The target is a DUF551 domain-containing protein from Lachnospiraceae.

Target sequence: MSDRDEIYDYIKREINPYGRPFKGTAFEFGVKIMDYIKNMSGKSGWIPVSERLPETSGTYLVTCSEGKILHSTYAKFQCKLKGWNLTGTRSYWRVVAWMPLPEPYKEDD

Starting minibinder sequence: LNFSGYNRLFHALFIAAAKEQGLDVDMKKFLRYLSQMNNKVFERVEPVDDEEEIKQIIIDGQEELLPKVKKEFGIKDKFLDFMRRELNAALN

In silico complex, binder last:
């Protein structure tokens, strides 16, 4: 099921007059849909290192394992080393997942 | 070559050597030294494409760190020799 199809099905359920349709304002409904879409995107963003590594060296968002504890941070990946550079006392943490950094926020001024 | 695996091995070997000698070592200090080596390796490999040269850069960093492991933490030569052997094997 594509993301487009899933979003469409969610909206259809929320406006269905034969079920329990959303009863708020149009603005409140729009916020609810945007939150649903945001939650979908967040769940699909992480790439396990066991599945694949980055194709280019650079800085990425990473999930690291310190034993049973998971941490979110960023780290430099070096393709030539197939390895991550984590600073300080974190150098032994195991990177278990990564994703590209988002583009910076664009200022309008 | 898996440099993150190499780092975890280095960490594990240091802990094992200290434990075998009955030493209470400053792990934060060791990890700071390991981090310094990693930073230097990452900088030096940036322009390099030759795999054997990359391995040598890592070995150079290792050989700068191992004398500090001996001097600063009291790890004896037989354990350093074992650590060196295992670390060098991990690069192949």

All structures and binding effects described here are computed, and however plausible, none has been measured.

The first variant makes the replacement I58→S in helix 3 of the binder, where isoleucine rests against target L81. It ranks far lower than the starting design, which remains the template, and yields no reliable model of the complex. A small polar serine probably fails to cover the target leucine and may also loosen the binder's core.

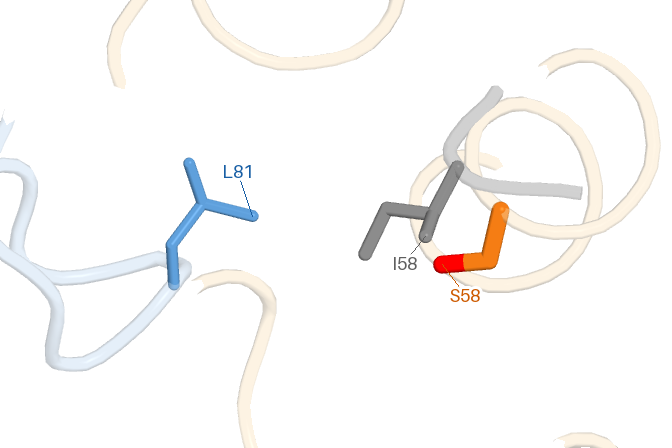
I58→S is overlaid on the earlier pose beside target L81, with the old side chain gray, the new one orange and the target blue. Dashes in these pictures mark polar contacts in a single prediction; a bond that most other predictions lack is treated as absent in the text.

In L1→E/F3→V/I54→V, the original L1 and F3 lie against target L81, F3 also forms a backbone hydrogen bond with it, and I54 touches target K80. The combination is predicted to be strongly deleterious. No dependable bound arrangement emerges; reduced hydrophobic cover around the target loop is a possible cause, but no single replacement can be blamed.

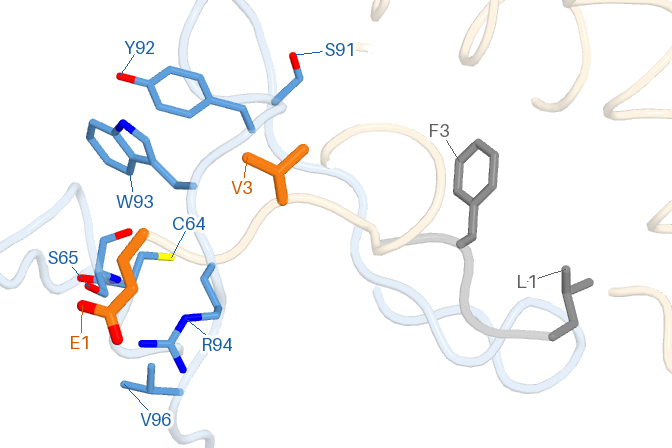
L1→E/F3→V is overlaid on the earlier pose, with target residues including S91, Y92, W93 and R94.

The replacement N7→V alters a helix 1 asparagine that only grazes target S91. This variant ranks higher and becomes the template. Valine now sits against S91, suggesting that a compact nonpolar group fills this space better than an amide with no hydrogen bond to the target.

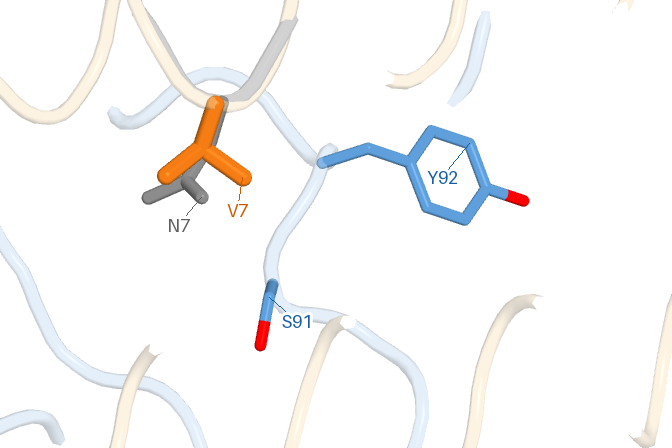
N7→V is shown with target S91 and Y92.

In helix 2, F42→M removes a ring lodged among target K76, Q78, L81, W84 and N85. The result is a much poorer predicted binder. Methionine retains these neighbours and also reaches target F77 and G83, while binder N39 loses its hydrogen bond to target N85 and binder N38 gains one to the target W84 backbone. The flexible chain probably cannot reproduce the fit of a flat, rigid ring.

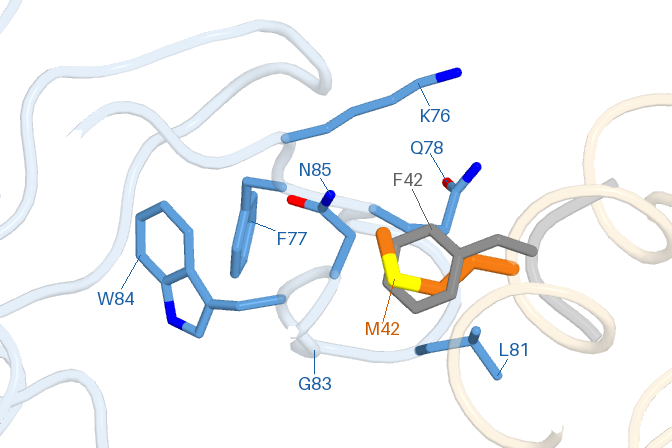
F42→M is shown among target K76, F77, Q78, L81, G83, W84 and N85.

The variant F3→L/L31→E/E46→I changes the phenylalanine on target L81, a leucine against target T89 and Y92, and a glutamate hydrogen-bonded to target Q78 and, through its backbone, K80. It is predicted to be neutral and is not retained. L3 preserves the L81 contacts, E31 leaves T89 but hydrogen-bonds to Y92, and I46 keeps only the backbone bond. New packing, by binder V7 on Y92 and binder R32 and S35 on T89, may offset the losses.

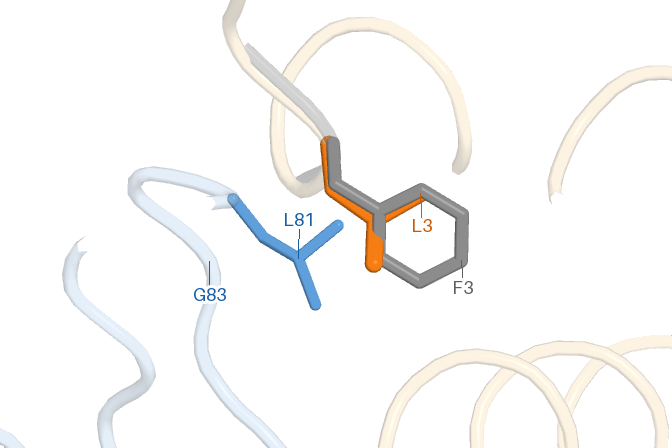
F3→L is shown with target L81 and G83.

Along helix 2, K28→E/L31→N/N38→V replaces a lysine with no persistent target contact, the leucine on target T89 and Y92, and an asparagine hydrogen-bonded to target N85. The set is predicted to be beneficial and joins V7 in the template. N31 retains Y92, V38 lies against target N85 and S91, binder R32 meets T89, and binder S35 gains a hydrogen bond to S91. A closer fit around S91 may be responsible, although the individual contributions are not separated.

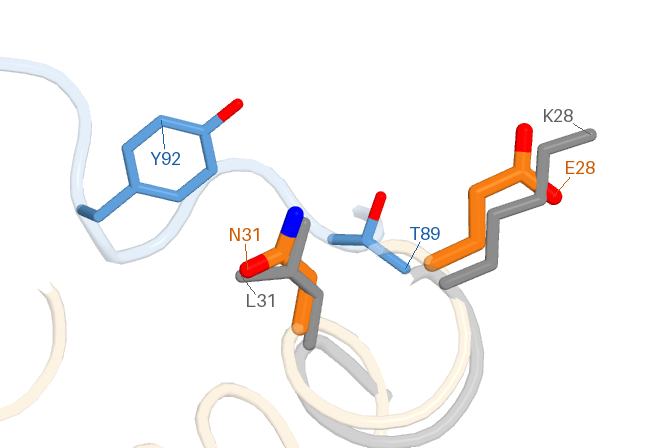
K28→E/L31→N is shown with target T89 and Y92.

Next, N31→P replaces the asparagine adjoining target Y92. The variant ranks far below the template and cannot be placed on the target with confidence. Proline lacks the backbone amide hydrogen needed within a helix, so it probably distorts helix 2.

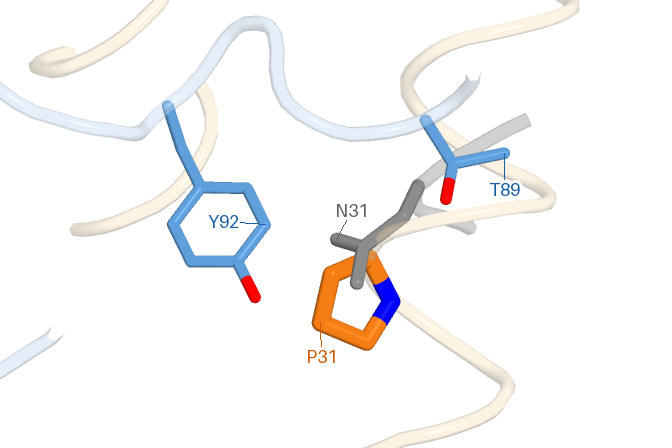
N31→P is overlaid on the earlier pose near target T89 and Y92.

The replacement E72→D shortens a helix 3 side chain that has no lasting contact with the target. The ranking is essentially unchanged, and the template stands. Aspartate likewise finds no partner and keeps the same charge, which presumably explains the tolerance.

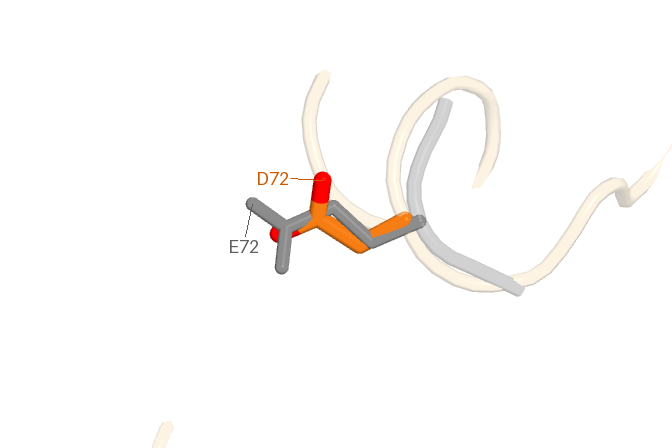
E72→D is shown with no target residue near enough to draw.

With E46→L, the binder gives up the glutamate that bonds to target Q78 and, by its backbone, to target K80. The predicted effect is neutral, and E46 stays. Leucine, like isoleucine earlier, keeps only the backbone bond, implying that the Q78 interaction adds little.

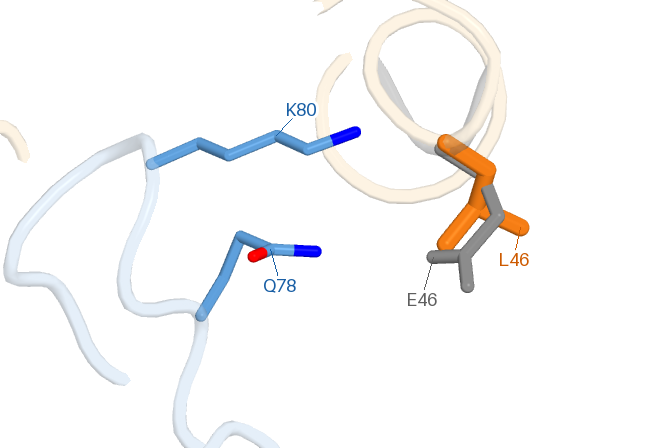
E46→L is shown with target Q78 and K80.

In N2→L/F3→L/I54→V, the original N2 brushes target L81 and K82, F3 engages L81, and I54 lies against target K80. This is a far poorer predicted binder. L2 settles against K82, and L3 and V54 preserve their contacts, but binder D49 loses its salt bridge to K80 and binder V38 leaves target S91. Because F3→L was tolerated in another combination, suspicion falls on the other replacements, though neither is isolated.

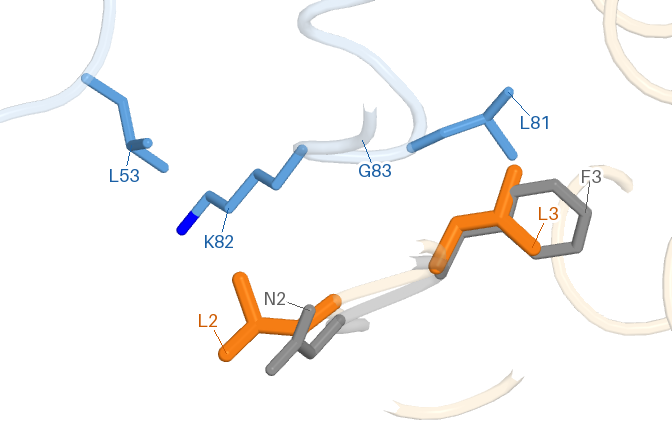
N2→L/F3→L is shown with target L53, L81, K82 and G83.

The variant F3→W/V38→Q/F42→S alters the ring on target L81, the valine on target N85 and S91, and the ring that spans target K76, Q78, L81, W84 and N85. It ranks much lower. All three new residues hydrogen-bond to N85, but the packing at position 42 and the backbone bond at position 3 disappear, and binder S4, V7 and R32 lose their contacts. The added polar bonds apparently cannot substitute for the lost packing, consistent with the sensitivity of F42 on its own.

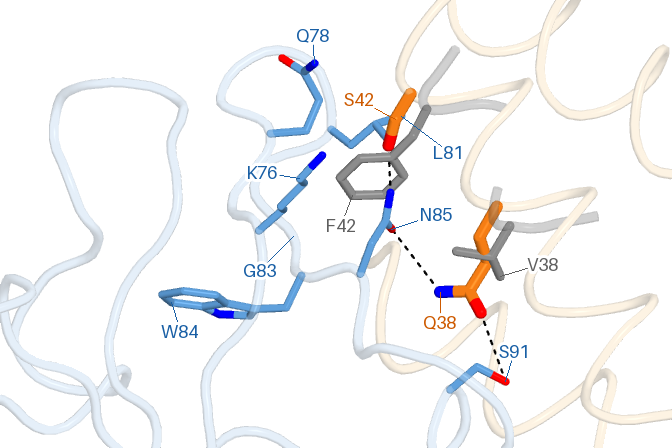
V38→Q/F42→S is shown with target residues including Q78, L81, W84, N85 and S91.

The replacement R32→S trims a helix 2 arginine lying against target T89. Predicted binding is about the same, and the template keeps arginine. Serine scarcely reaches T89, so this contact appears dispensable.

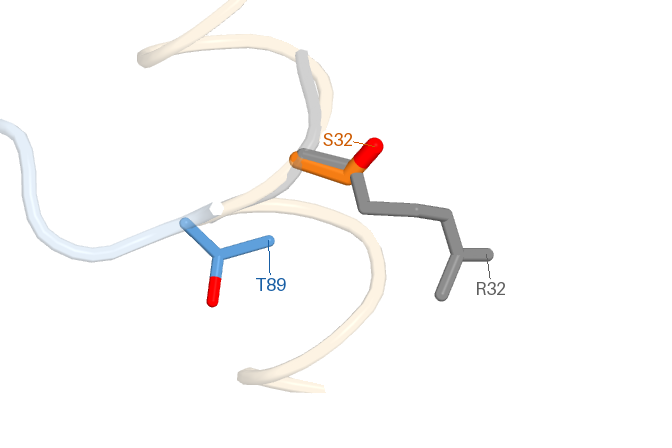
R32→S is shown beside target T89.

In R8→F/P47→D/D49→F, the outgoing arginine lies along target Y92 and R94, while in a binder loop P47 skims target K80 and D49 forms a salt bridge with it. Together the replacements are predicted to be deleterious. F8 makes only glancing contact with Y92, as do D47 and F49 with K80. The lost packing or the lost charge pair could account for this, and the aspartate at position 47 does not restore the bridge.

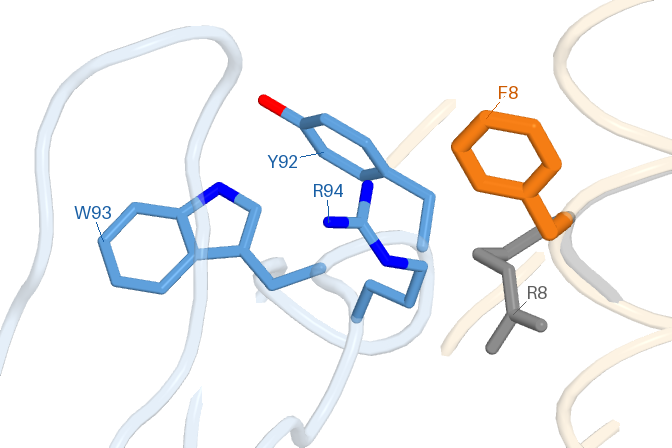
R8→F is shown with target Y92, W93 and R94.

The replacement V38→T introduces a hydroxyl where valine meets target N85 and S91. It ranks level with the template and is not adopted. Threonine keeps the S91 contact alone, suggesting that a small β-branched shape matters more here than strict hydrophobicity.

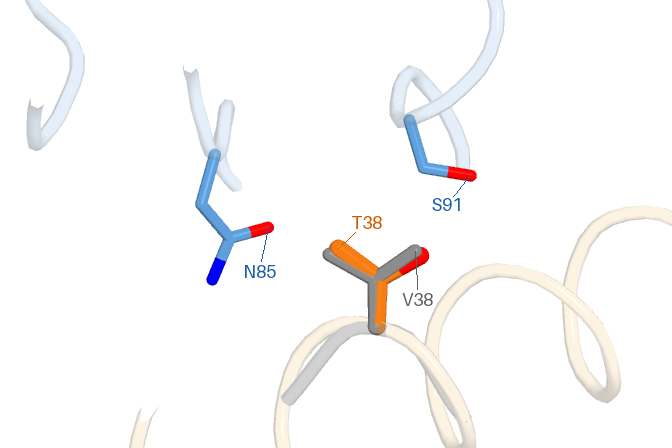
V38→T is shown with target N85 and S91.

The variant L1→I/S35→T/N39→S changes a leucine that grazes target L81 and K82, a serine bonded to target S91 and the G88 backbone, and an asparagine bonded to target N85. It is predicted to be strongly deleterious. Those interactions survive, and T35 adds packing against target T87, G88 and S91. However, binder F3 loses its backbone bond to L81, binder V38 leaves S91, and binder I54 leaves target K80. The extra methyl at position 35 or the shorter residue at 39 may shift the binder.

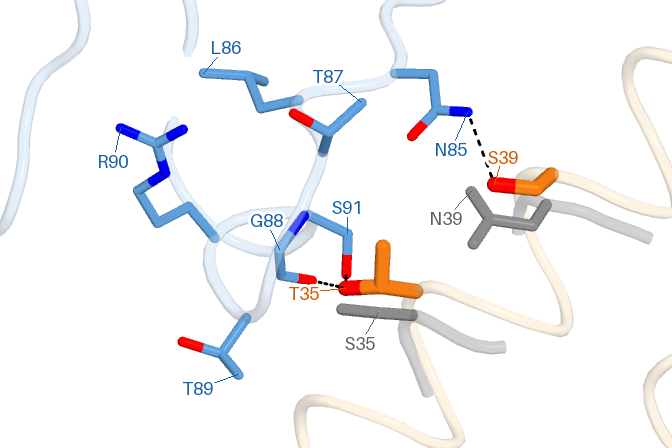
S35→T/N39→S is shown with the target segment from N85 to S91.

In N31→L/V38→N/D50→G, the residues on target Y92 and on target N85 and S91 revert to their starting identities, and a loop aspartate without a stable target contact becomes glycine. The variant ranks lower. L31 regains target T89 and N38 bonds to N85, while binder R32 leaves T89 and binder S35 loses its bond to S91. This reversal supports a role for the N31 and V38 pair, although added loop flexibility could also contribute.

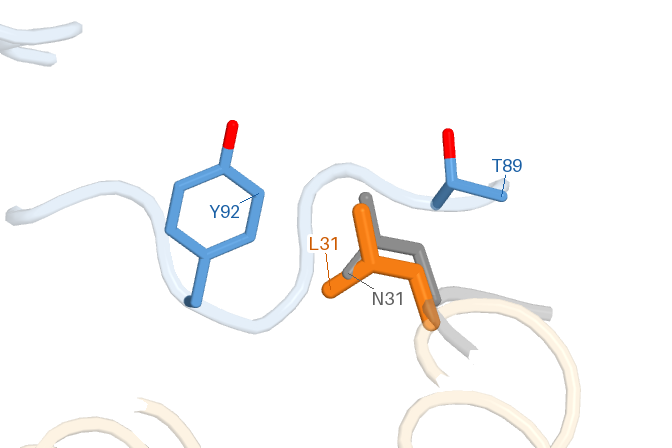
N31→L is shown with target T89 and Y92.

The replacement V41→L enlarges a helix 2 residue that touches target L81. It is predicted to be neutral, leaving the template as it was. Leucine hardly meets L81, and hydrogen bonds from binder F3, S4 and V45 are lost, but binder V7 reaches target Y92 and binder F42 gains contacts with target F77 and Q78. The interface seems to settle into a comparable alternative fit.

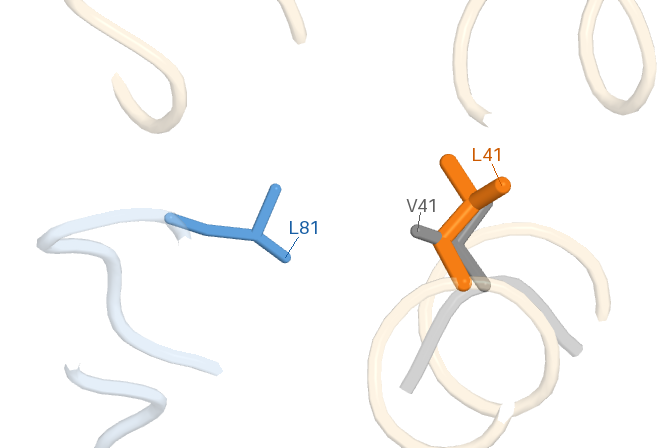
V41→L is shown beside target L81.

In S4→D/V7→S/E20→I, all in helix 1, the original serine bonds to the target W84 backbone, the valine rests on target S91, and the glutamate has no regular target partner. A much poorer predicted binder results. D4 makes no sustained contact, S7 only brushes target S91 and Y92, and contacts along helix 2 rearrange. Plausible causes are a charge placed near the target backbone and the loss of valine packing that was favorable on its own.

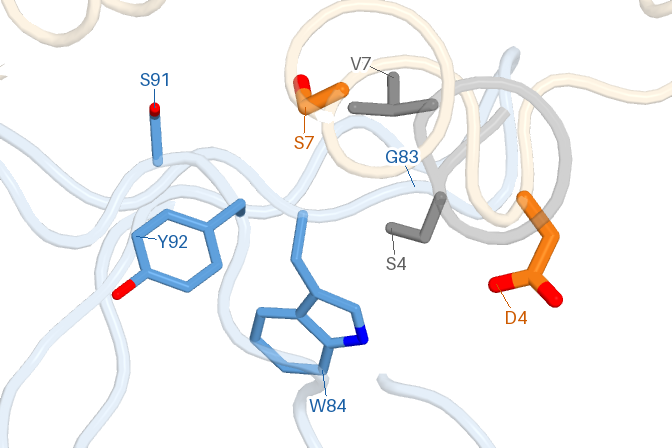
S4→D/V7→S is shown with target G83, W84, S91 and Y92.

The best design overall carries N7→V/K28→E/L31→N/N38→V. It ranks far higher than the starting design, and its interface is predicted with confidence.

Final sequence: LNFSGYVRLFHALFIAAAKEQGLDVDMEKFNRYLSQMVNKVFERVEPVDDEEEIKQIIIDGQEELLPKVKKEFGIKDKFLDFMRRELNAALN

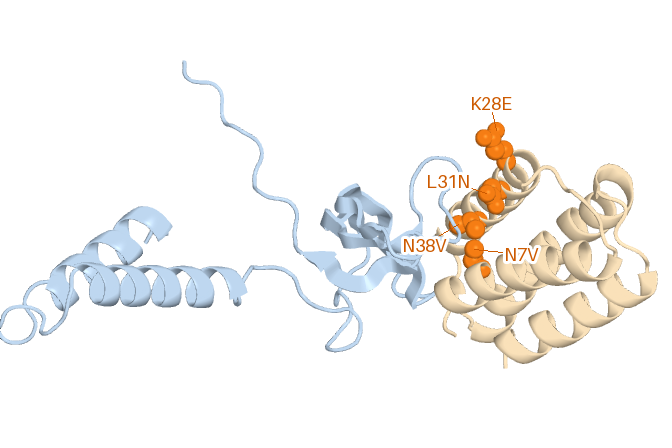
The final complex is shown with the target pale blue, the binder pale orange and the side chains that differ from the start as orange spheres.

The predictions favor a binder that surrounds target L81 with hydrophobic side chains at positions 3, 41, 42, 45 and 58, with the clearest evidence for the ring of F42 and the nonpolar bulk of I58. Near target S91 they favor compact β-branched residues: valine at binder position 7, and valine or threonine at 38. On the less direct evidence of combined replacements, they also favor keeping binder D49 and I54 against target K80, binder R8 and N31 against target Y92, and the hydrogen-bonding binder residues S4, S35 and N39. Binder positions 32, 41, 46 and 72 tolerate the replacements tried without gaining from them. The changes to avoid, by these predictions, are proline at position 31 in helix 2, a small polar residue at 58, and loss of the ring at 42, even when its substitute touches more of the target.